Nanobody design against a GIY-YIG domain-containing protein

The target is a GIY-YIG domain-containing protein from Bacteria candidate phyla.

Target sequence: MPSNTTSRVFFYIYILRSLTDGKNYIGYTNNLKRRIKEHEHGLSFSTKFRLPFKLIYFEGCLSEQDAKRREQYLKTTQGRRFTGLRLLEYQRQSAFGTGS

Starting nanobody, numbered sequentially along the chain: QVQLVESGGGSVQPGESLRLSCQASGRSIRSFVMAWYRQAPGKQRELVARIYIGGSAKYGDSAWGRFTISRDNTRNTVYLQMTSLNVEDTAVYYCNGQKSIIIFGEEEKQYWGRGTQVTVSS

The two are predicted to dock like this:
């Protein structure tokens, strides 16, 4: 646990893939573990009816404003293209899974 | 890991009611999305009802207005109350569960029970 005055928290931008509808949810938080638990327990209106999800990506930075900007970008058409290329091998491996 | 065992199936006449139970063991179901599916001979398995962690539910077309899914996390059990049964409800009913969020390399896995037969004879 950091205890000095320069302790900074990372702001995380994360992507959940719904296993119900196959679409992504994008969010940001300064406490990824807590936020994931909130989604898990259905405490987020945006995701509670699309459960279950898989956490497929996250990134971090030290500025909330940069995280907000990044979240907005990832929701655009260009951001979706970035995500597709960033996760290219993961998605290929998932496509080769059993019983698809 | 998680084992699901269904009970409460049987033979009934049209118009009667049955309550199915699904007992989970191995892990608590409080972090699971739980569901009932059914499969009649020669048909595809279809969703009957799904219950989310917060207790809200989604119903398949065949169950609308007649069936109620519920969960009791302290007993680690999911229920399907079926009323106004008709011949078309004859099927094997399966309990299903999946973790609400999959993280940190956790295996993407659904758990299925062995099924319980429901027969509605005219």
């Amino acid at each position: 646990m950091p205890s000095n005055t320069t302790s900074r928290v990372f702001f995380y931008i994360y992507i959940l893939r719904s296993l119900t509808d196959g679409k992504n949810y994008i969010g940001y938080t300064n406490n990824l573990k807590r936020r994931i638990k909130e989604h898990e327990h259905g405490l987020s209106f945006s995701t509670k009816f699309r459960l279950p999800f898989k956490l497929i990506y996250f990134e971090g930075c030290l500025s909330e404003q940069d995280a907000k900007r990044r979240e907005q970008y990832l929701k655009t058409t260009q951001g979706r293209r970035f995500t597709g290329l960033r996760l290219l091998e993961y998605q290929r491996q998932s496509a080769f899974g059993t019983g698809s | 890991q998680v084992q699901l065992v269904e009970s409460g199936g049987g033979s009934v006449q049209p118009g009667e009611s049955l309550r199915l139970s699904c007992q989970a063991s191995g892990r608590s179901i409080r972090s699971f999305v739980m569901a009932w599916y059914r499969q009649a001979p020669g048909k595809q398995r279809e969703l009957v009802a799904r219950i989310y962690i917060g207790g809200s539910a989604k119903y398949g077309d065949s169950a609308w207005g007649r069936f109620t899914i519920s969960r009791d996390n302290t007993r680690n059990t999911v229920y399907l109350q079926m009323t106004s049964l008709n011949v078309e409800d004859t099927a094997v009913y399966y309990c299903n569960g999946q973790k609400s969020i999959i993280i940190f390399g956790e295996e993407e896995k659904q758990y299925w029970g062995r099924g319980t037969q429901v027969t509605v004879s005219s």

All structures and binding effects here are computed predictions, and none comes from an experiment.

Round 1. The edit is S100D, in the binder's CDR3. S100 packs against the target's E40 and L51, hydrogen-bonds to the backbone of E40, and pairs backbone to backbone with target F53. The S100D variant's predicted grip on the target is far looser than before. The variant cannot be placed on the target with confidence, so its contacts are unknown. Aspartate may suffer from bringing a negative charge close to the acidic E40 and the nonpolar L51. The starting sequence remains the working design.

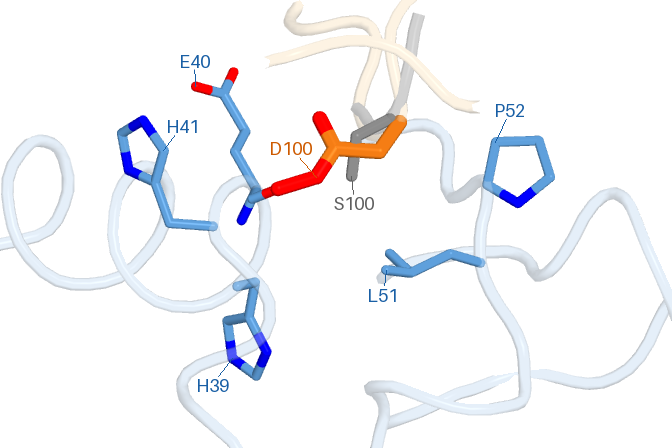
S100D near target E40, L51 and P52, with the old side chain in gray, the new one in orange and target residues in blue. Dashes in these pictures mark polar contacts in a single prediction; the text follows the consensus of the predictions, so the two can differ.

Round 2. I53Y changes a CDR2 residue that rests against H41, at the end of a target helix. The predicted binding outcome, compared with the working design, is a gain. Y53 also rests on H41, while binder K99 loses its salt bridge to target E40 and binder S100 loses its hydrogen bond to that residue's backbone. The tyrosine may fit the histidine more closely, but the contacts alone do not explain the gain. I53Y is carried forward.

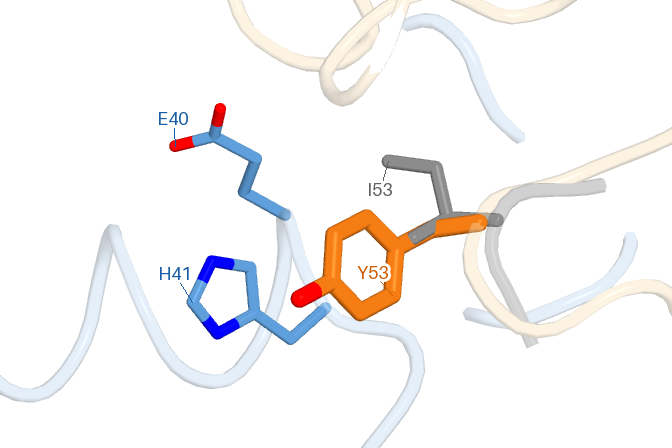
I53Y beside target E40 and H41.

Round 3. I102F alters a CDR3 residue that lies along a target strand, making backbone hydrogen bonds with F53 and L55 and packing against K54. If this edit is made, binding is likely to be much poorer. No reliable bound arrangement emerges. Isoleucine is branched at its beta carbon and suits an extended backbone, so a phenylalanine ring may fit the strand pairing less well despite also being hydrophobic. The working design keeps I102.

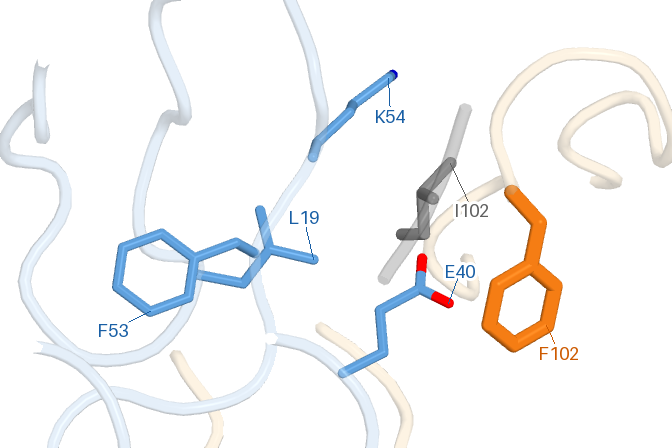
I102F with target L19, F53 and K54.

Round 4. Y53F and I101T are made together. Binder Y53 contacts target H41, while I101 in CDR3 nestles among the target's helix residues I36, H39 and E40 and its strand residue F53. The variant's predicted grip is far weaker than the working design's, and its position on the target is uncertain. I101T is the likelier cause, since it puts a smaller, polar side chain into a partly hydrophobic site, whereas Y53F only removes a hydroxyl. The effects cannot be separated, and neither edit is kept.

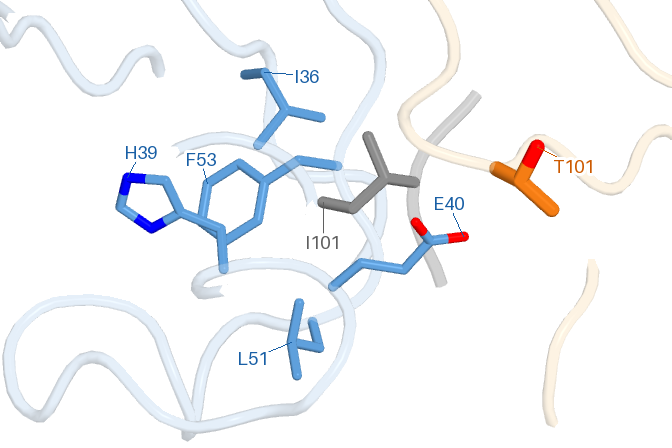
I101T among target I36, H39, E40 and F53.

Round 5. E108P replaces a CDR3 glutamate that touches target L19 and forms a salt bridge with target K54. Set against the working design, the computed binding outcome is a loss. P108 still touches L19, but the salt bridge is gone. Losing the charge pair is the simplest explanation, although proline could also constrain the loop unfavorably. E108 stays.

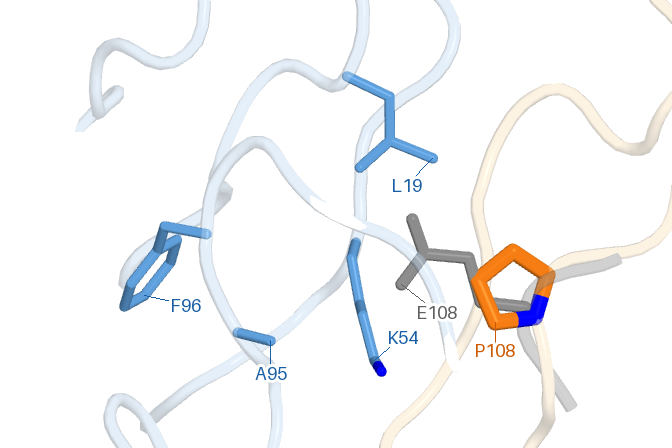
E108P near target L19 and K54.

Round 6. Y52D in CDR2 is combined with S100T in CDR3. Y52 lies against the target's loop residues F49 and L51, and S100 packs against E40 and L51 while pairing with the backbone of target F53. With these edits, binding is expected to be much poorer. The prediction settles on no dependable complex. Aspartate would put a charge against a hydrophobic patch, and threonine's extra methyl group could crowd position 100. Either or both could be responsible, and the working design is unchanged.

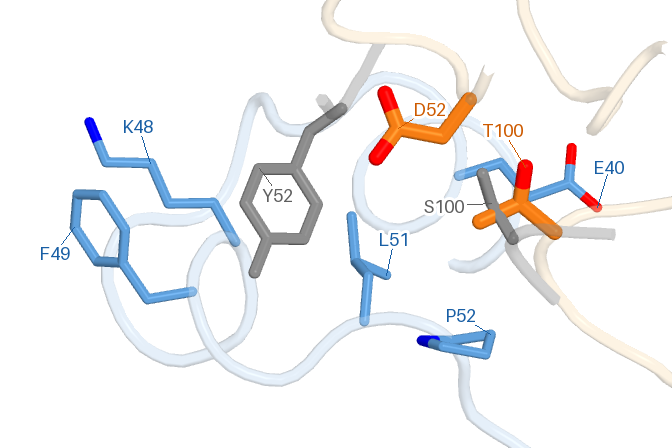
S100T and Y52D with target E40, F49 and L51.

Round 7. Y52H is a single edit to the binder tyrosine that lies against target F49 and L51. The variant's modelled grip is about as tight as before. H52 keeps the L51 contact and trades F49 for target G42 and K48, while binder S100 regains its hydrogen bond to the E40 backbone. A smaller, more polar ring appears able to serve here, perhaps because it still covers L51. With no clear advantage to histidine, the working design keeps Y52.

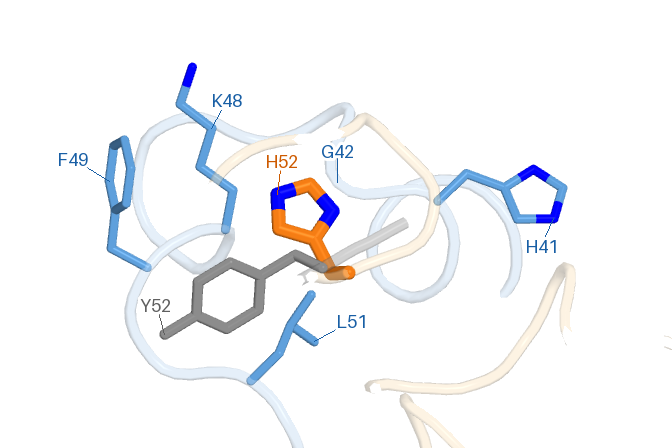
Y52H among target G42, K48, F49 and L51.

Round 8. Y53P replaces the CDR2 tyrosine that rests on target H41. Relative to the working design, the predicted result is a gain in binding. P53 keeps H41 and also packs against target E40 and L51. Elsewhere, binder R30 in CDR1 comes into contact with H41, and S100 recovers its hydrogen bond to the E40 backbone. The compact proline ring may let CDR2 settle closer to the end of the helix while also steadying the loop. Y53P enters the working design.

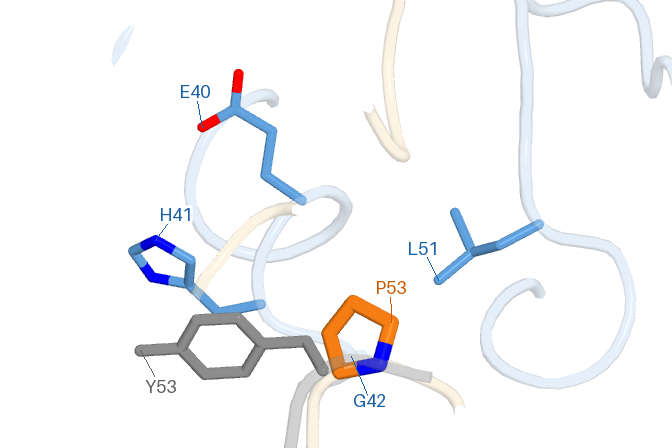
Y53P with target E40, H41 and L51.

Round 9. The edits are S56W in CDR2 and K99H in CDR3. S56 contacts target F49, and K99 only grazes target P52. If both are made, binding is likely to be better. W56 packs against F49 and adds a hydrogen bond to the backbone of target K48, while H99 stays at the margin near P52. Binder R30 and S31 gain hydrogen bonds to target H41, and E108 loses its contact with target L19. Tryptophan offers both a broad ring and a hydrogen-bond donor, making it the more plausible contributor, but neither edit is tested alone. Both are carried forward.

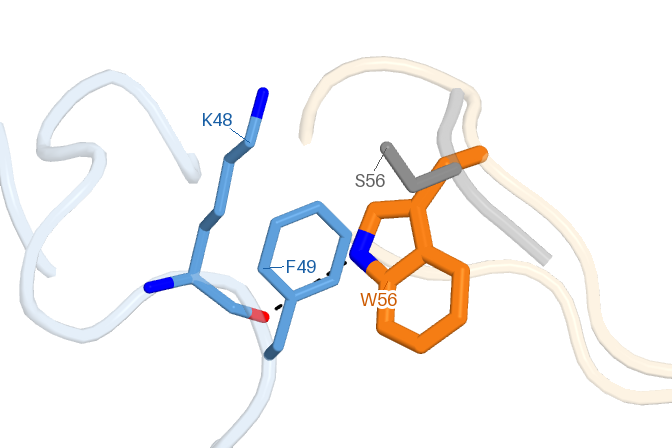
S56W beside target K48 and F49.

Round 10. I101F changes the binder residue seated among target I36, H39, E40 and F53. The I101F variant's predicted hold on the target is far looser than the working design's. F101 keeps those contacts and reaches target L16 and L55 as well, and binder I102 now touches L19. However, binder R30 loses its hydrogen bond to H41, and P53 comes away from E40. The ring may be too bulky for the site, touching more of the target at the cost of shifting the other loops. I101 is retained.

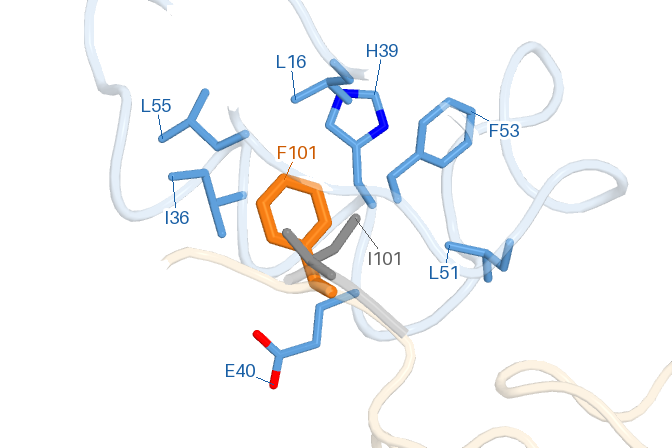
I101F among target L16, I36, H39, E40, F53 and L55.

Round 11. I102T edits the CDR3 residue that pairs with the backbone of target F53 and L55 and packs against K54. The computed binding outcome against the working design is a large loss. T102 makes the same contacts, so they do not account for the result. Threonine keeps the beta branch but has less nonpolar surface to lay along the hydrocarbon part of K54. Together with round 3, this suggests that both shape and hydrophobicity matter here. The edit is dropped.

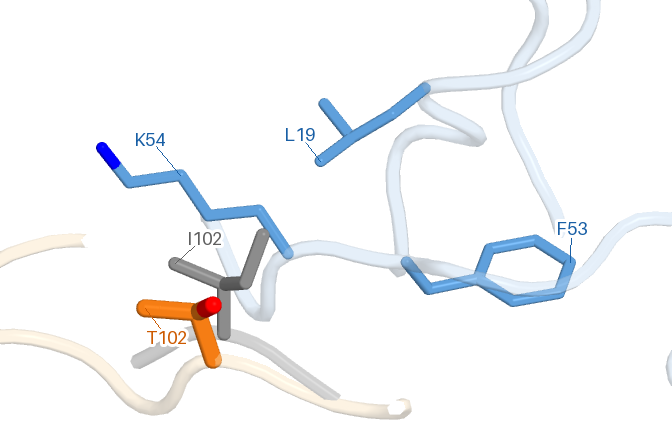
I102T with target L19, F53 and K54.

Round 12. S100D is made again, now with P53, W56 and H99 in the binder. Here S100 hydrogen-bonds to the backbone of target E40, packs against L51 and pairs with the backbone of F53. With aspartate in its place, binding is likely to be much poorer. Once again the complex cannot be modelled with confidence. The same result in both backgrounds points to a local problem, probably the charge or size of aspartate next to E40. S100 stays.

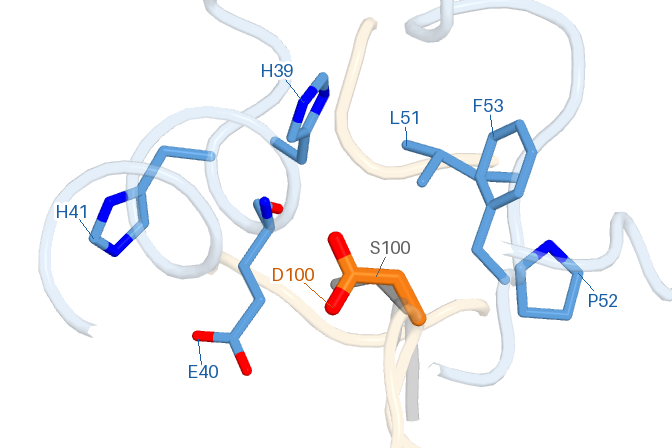
S100D near target E40, L51 and F53.

Round 13. I101M and E108F are made together in CDR3. I101 sits among target I36, H39, E40 and F53, and E108 both packs against target K54 and forms a salt bridge with it. The variant's predicted grip is looser than before. M101 keeps the isoleucine's contacts and extends to target L16, F108 touches L19 instead of K54, and binder P53 loses its contact with E40. The missing salt bridge echoes round 5 and the shift at P53 echoes round 10, so either edit could contribute. Neither is kept.

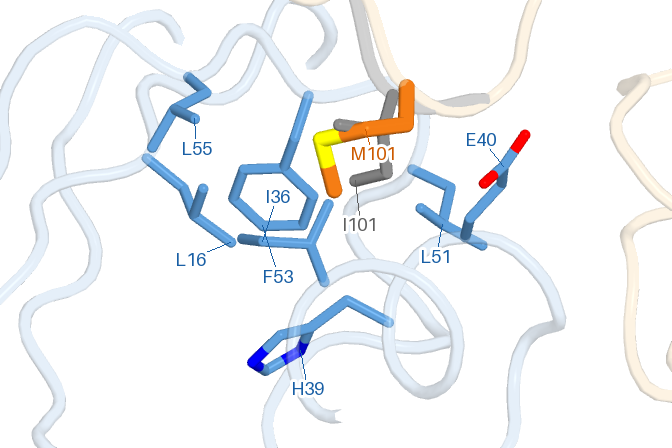
I101M among target L16, I36, H39, E40 and F53.

Round 14. G54N in CDR2 is paired with I102E in CDR3. Binder G54 only brushes target H41, while I102 runs along target F53, K54 and L55. Compared with the working design, the predicted outcome is a large loss of binding. N54 contacts target G42, and binder S31 loses its hydrogen bond to H41. E102 preserves the backbone pairing and packs against K54, but forms no salt bridge with it. A polar residue at 102 is the likelier problem given round 11, though giving up the glycine could also strain CDR2. Both edits are dropped.

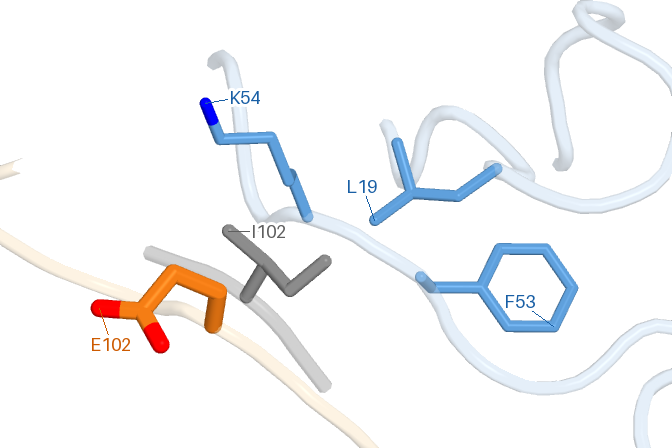
I102E with target L19, F53 and K54.

Round 15. The edits are P53R and H99L. Binder P53 packs against target E40, H41 and L51, and H99 has only a glancing contact with target P52. If these are made, binding is expected to be much poorer. R53 forms a salt bridge with E40 and a hydrogen bond to H41 but leaves L51, and L99 remains peripheral. Binder W56 gains contacts with H41 and G42, and I101 with L51, while R30 loses H41 altogether and S31 stops packing against E40. The long arginine may displace CDR1 from the helix, though an effect of H99L cannot be excluded. The working design stands.

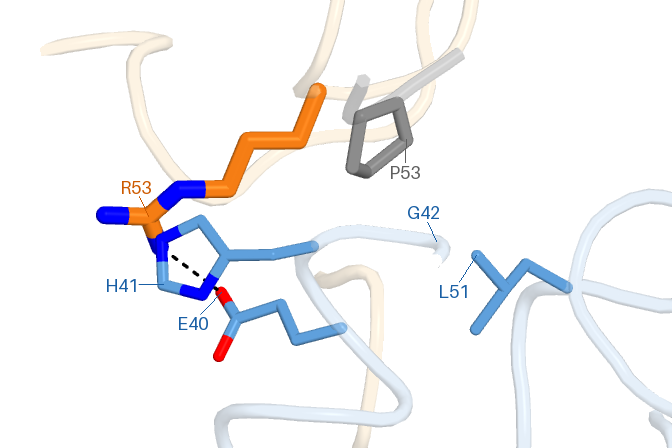
P53R with target E40, H41, G42 and L51.

Round 16. R30P in CDR1 is combined with P53S in CDR2. R30 packs against target H41 and hydrogen-bonds to it, and P53 contacts target E40, H41 and L51. The variant's modelled grip is far looser than before. P30 scarcely reaches H41. S53 touches H41 and hydrogen-bonds to the backbone of E40 and G42, but no longer packs against E40 or L51. Binder S31 and S100 lose their hydrogen bonds to H41 and the E40 backbone, respectively. The new polar contacts apparently fail to make up for those lost, although the cost cannot be assigned to one edit. Neither is carried forward.

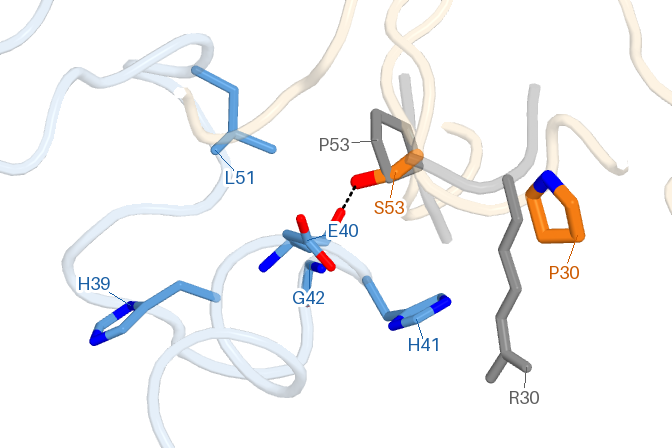
P53S and R30P around target E40, H41, G42 and L51.

Round 17. S100A removes the hydroxyl from the binder serine that hydrogen-bonds to the backbone of target E40, packs against L51 and pairs with F53. The predicted binding outcome, with the working design as the reference, is a wash. A100 loses the bond to E40 but packs against E40 and L51 and keeps the backbone pairing. The hydroxyl therefore seems dispensable, and a small, uncharged side chain may be what this position needs. The working design keeps S100.

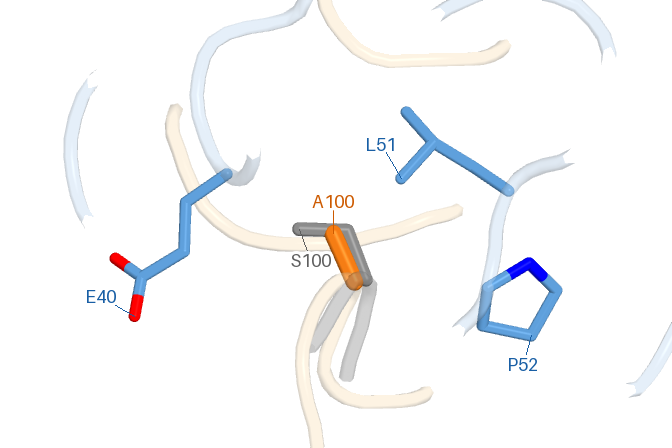
S100A with target E40, L51 and P52.

The best design overall is the one from round 9, which differs from the start by I53P, S56W and K99H. It is predicted to bind far better than the starting nanobody, and its interface is modelled with confidence.

Final sequence: QVQLVESGGGSVQPGESLRLSCQASGRSIRSFVMAWYRQAPGKQRELVARIYPGGWAKYGDSAWGRFTISRDNTRNTVYLQMTSLNVEDTAVYYCNGQHSIIIFGEEEKQYWGRGTQVTVSS

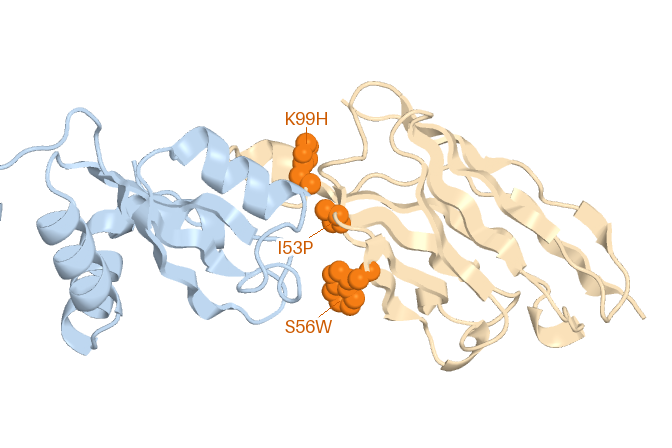
The final complex, with the target in pale blue, the binder in pale orange and the side chains that differ from the start as orange spheres.

The predictions favor a binder whose CDR3 pairs with the target strand from F53 to L55, using closely fitting side chains. Binder position 100 does best with a small, uncharged residue, serine or alanine, and aspartate should be avoided. Isoleucine is preferred at 101, against target I36, H39, E40 and F53, and at 102, against target K54. Aromatic replacements fare badly at both, as does threonine at 102. Binder I103 covers target L55 but is untested, and glutamate is favored at 108, where it forms a salt bridge with K54.

Around target E40 and H41, the predictions favor proline at binder position 53, with R30 and S31 free to hydrogen-bond to H41. Along the target loop from K48 to L51, they favor a tyrosine or histidine ring at binder position 52 and tryptophan at 56, the latter supported only in combination with H99. Added bulk or new polar contacts are best avoided where they disturb this arrangement, since several variants that gain contacts are nonetheless predicted to bind much more weakly.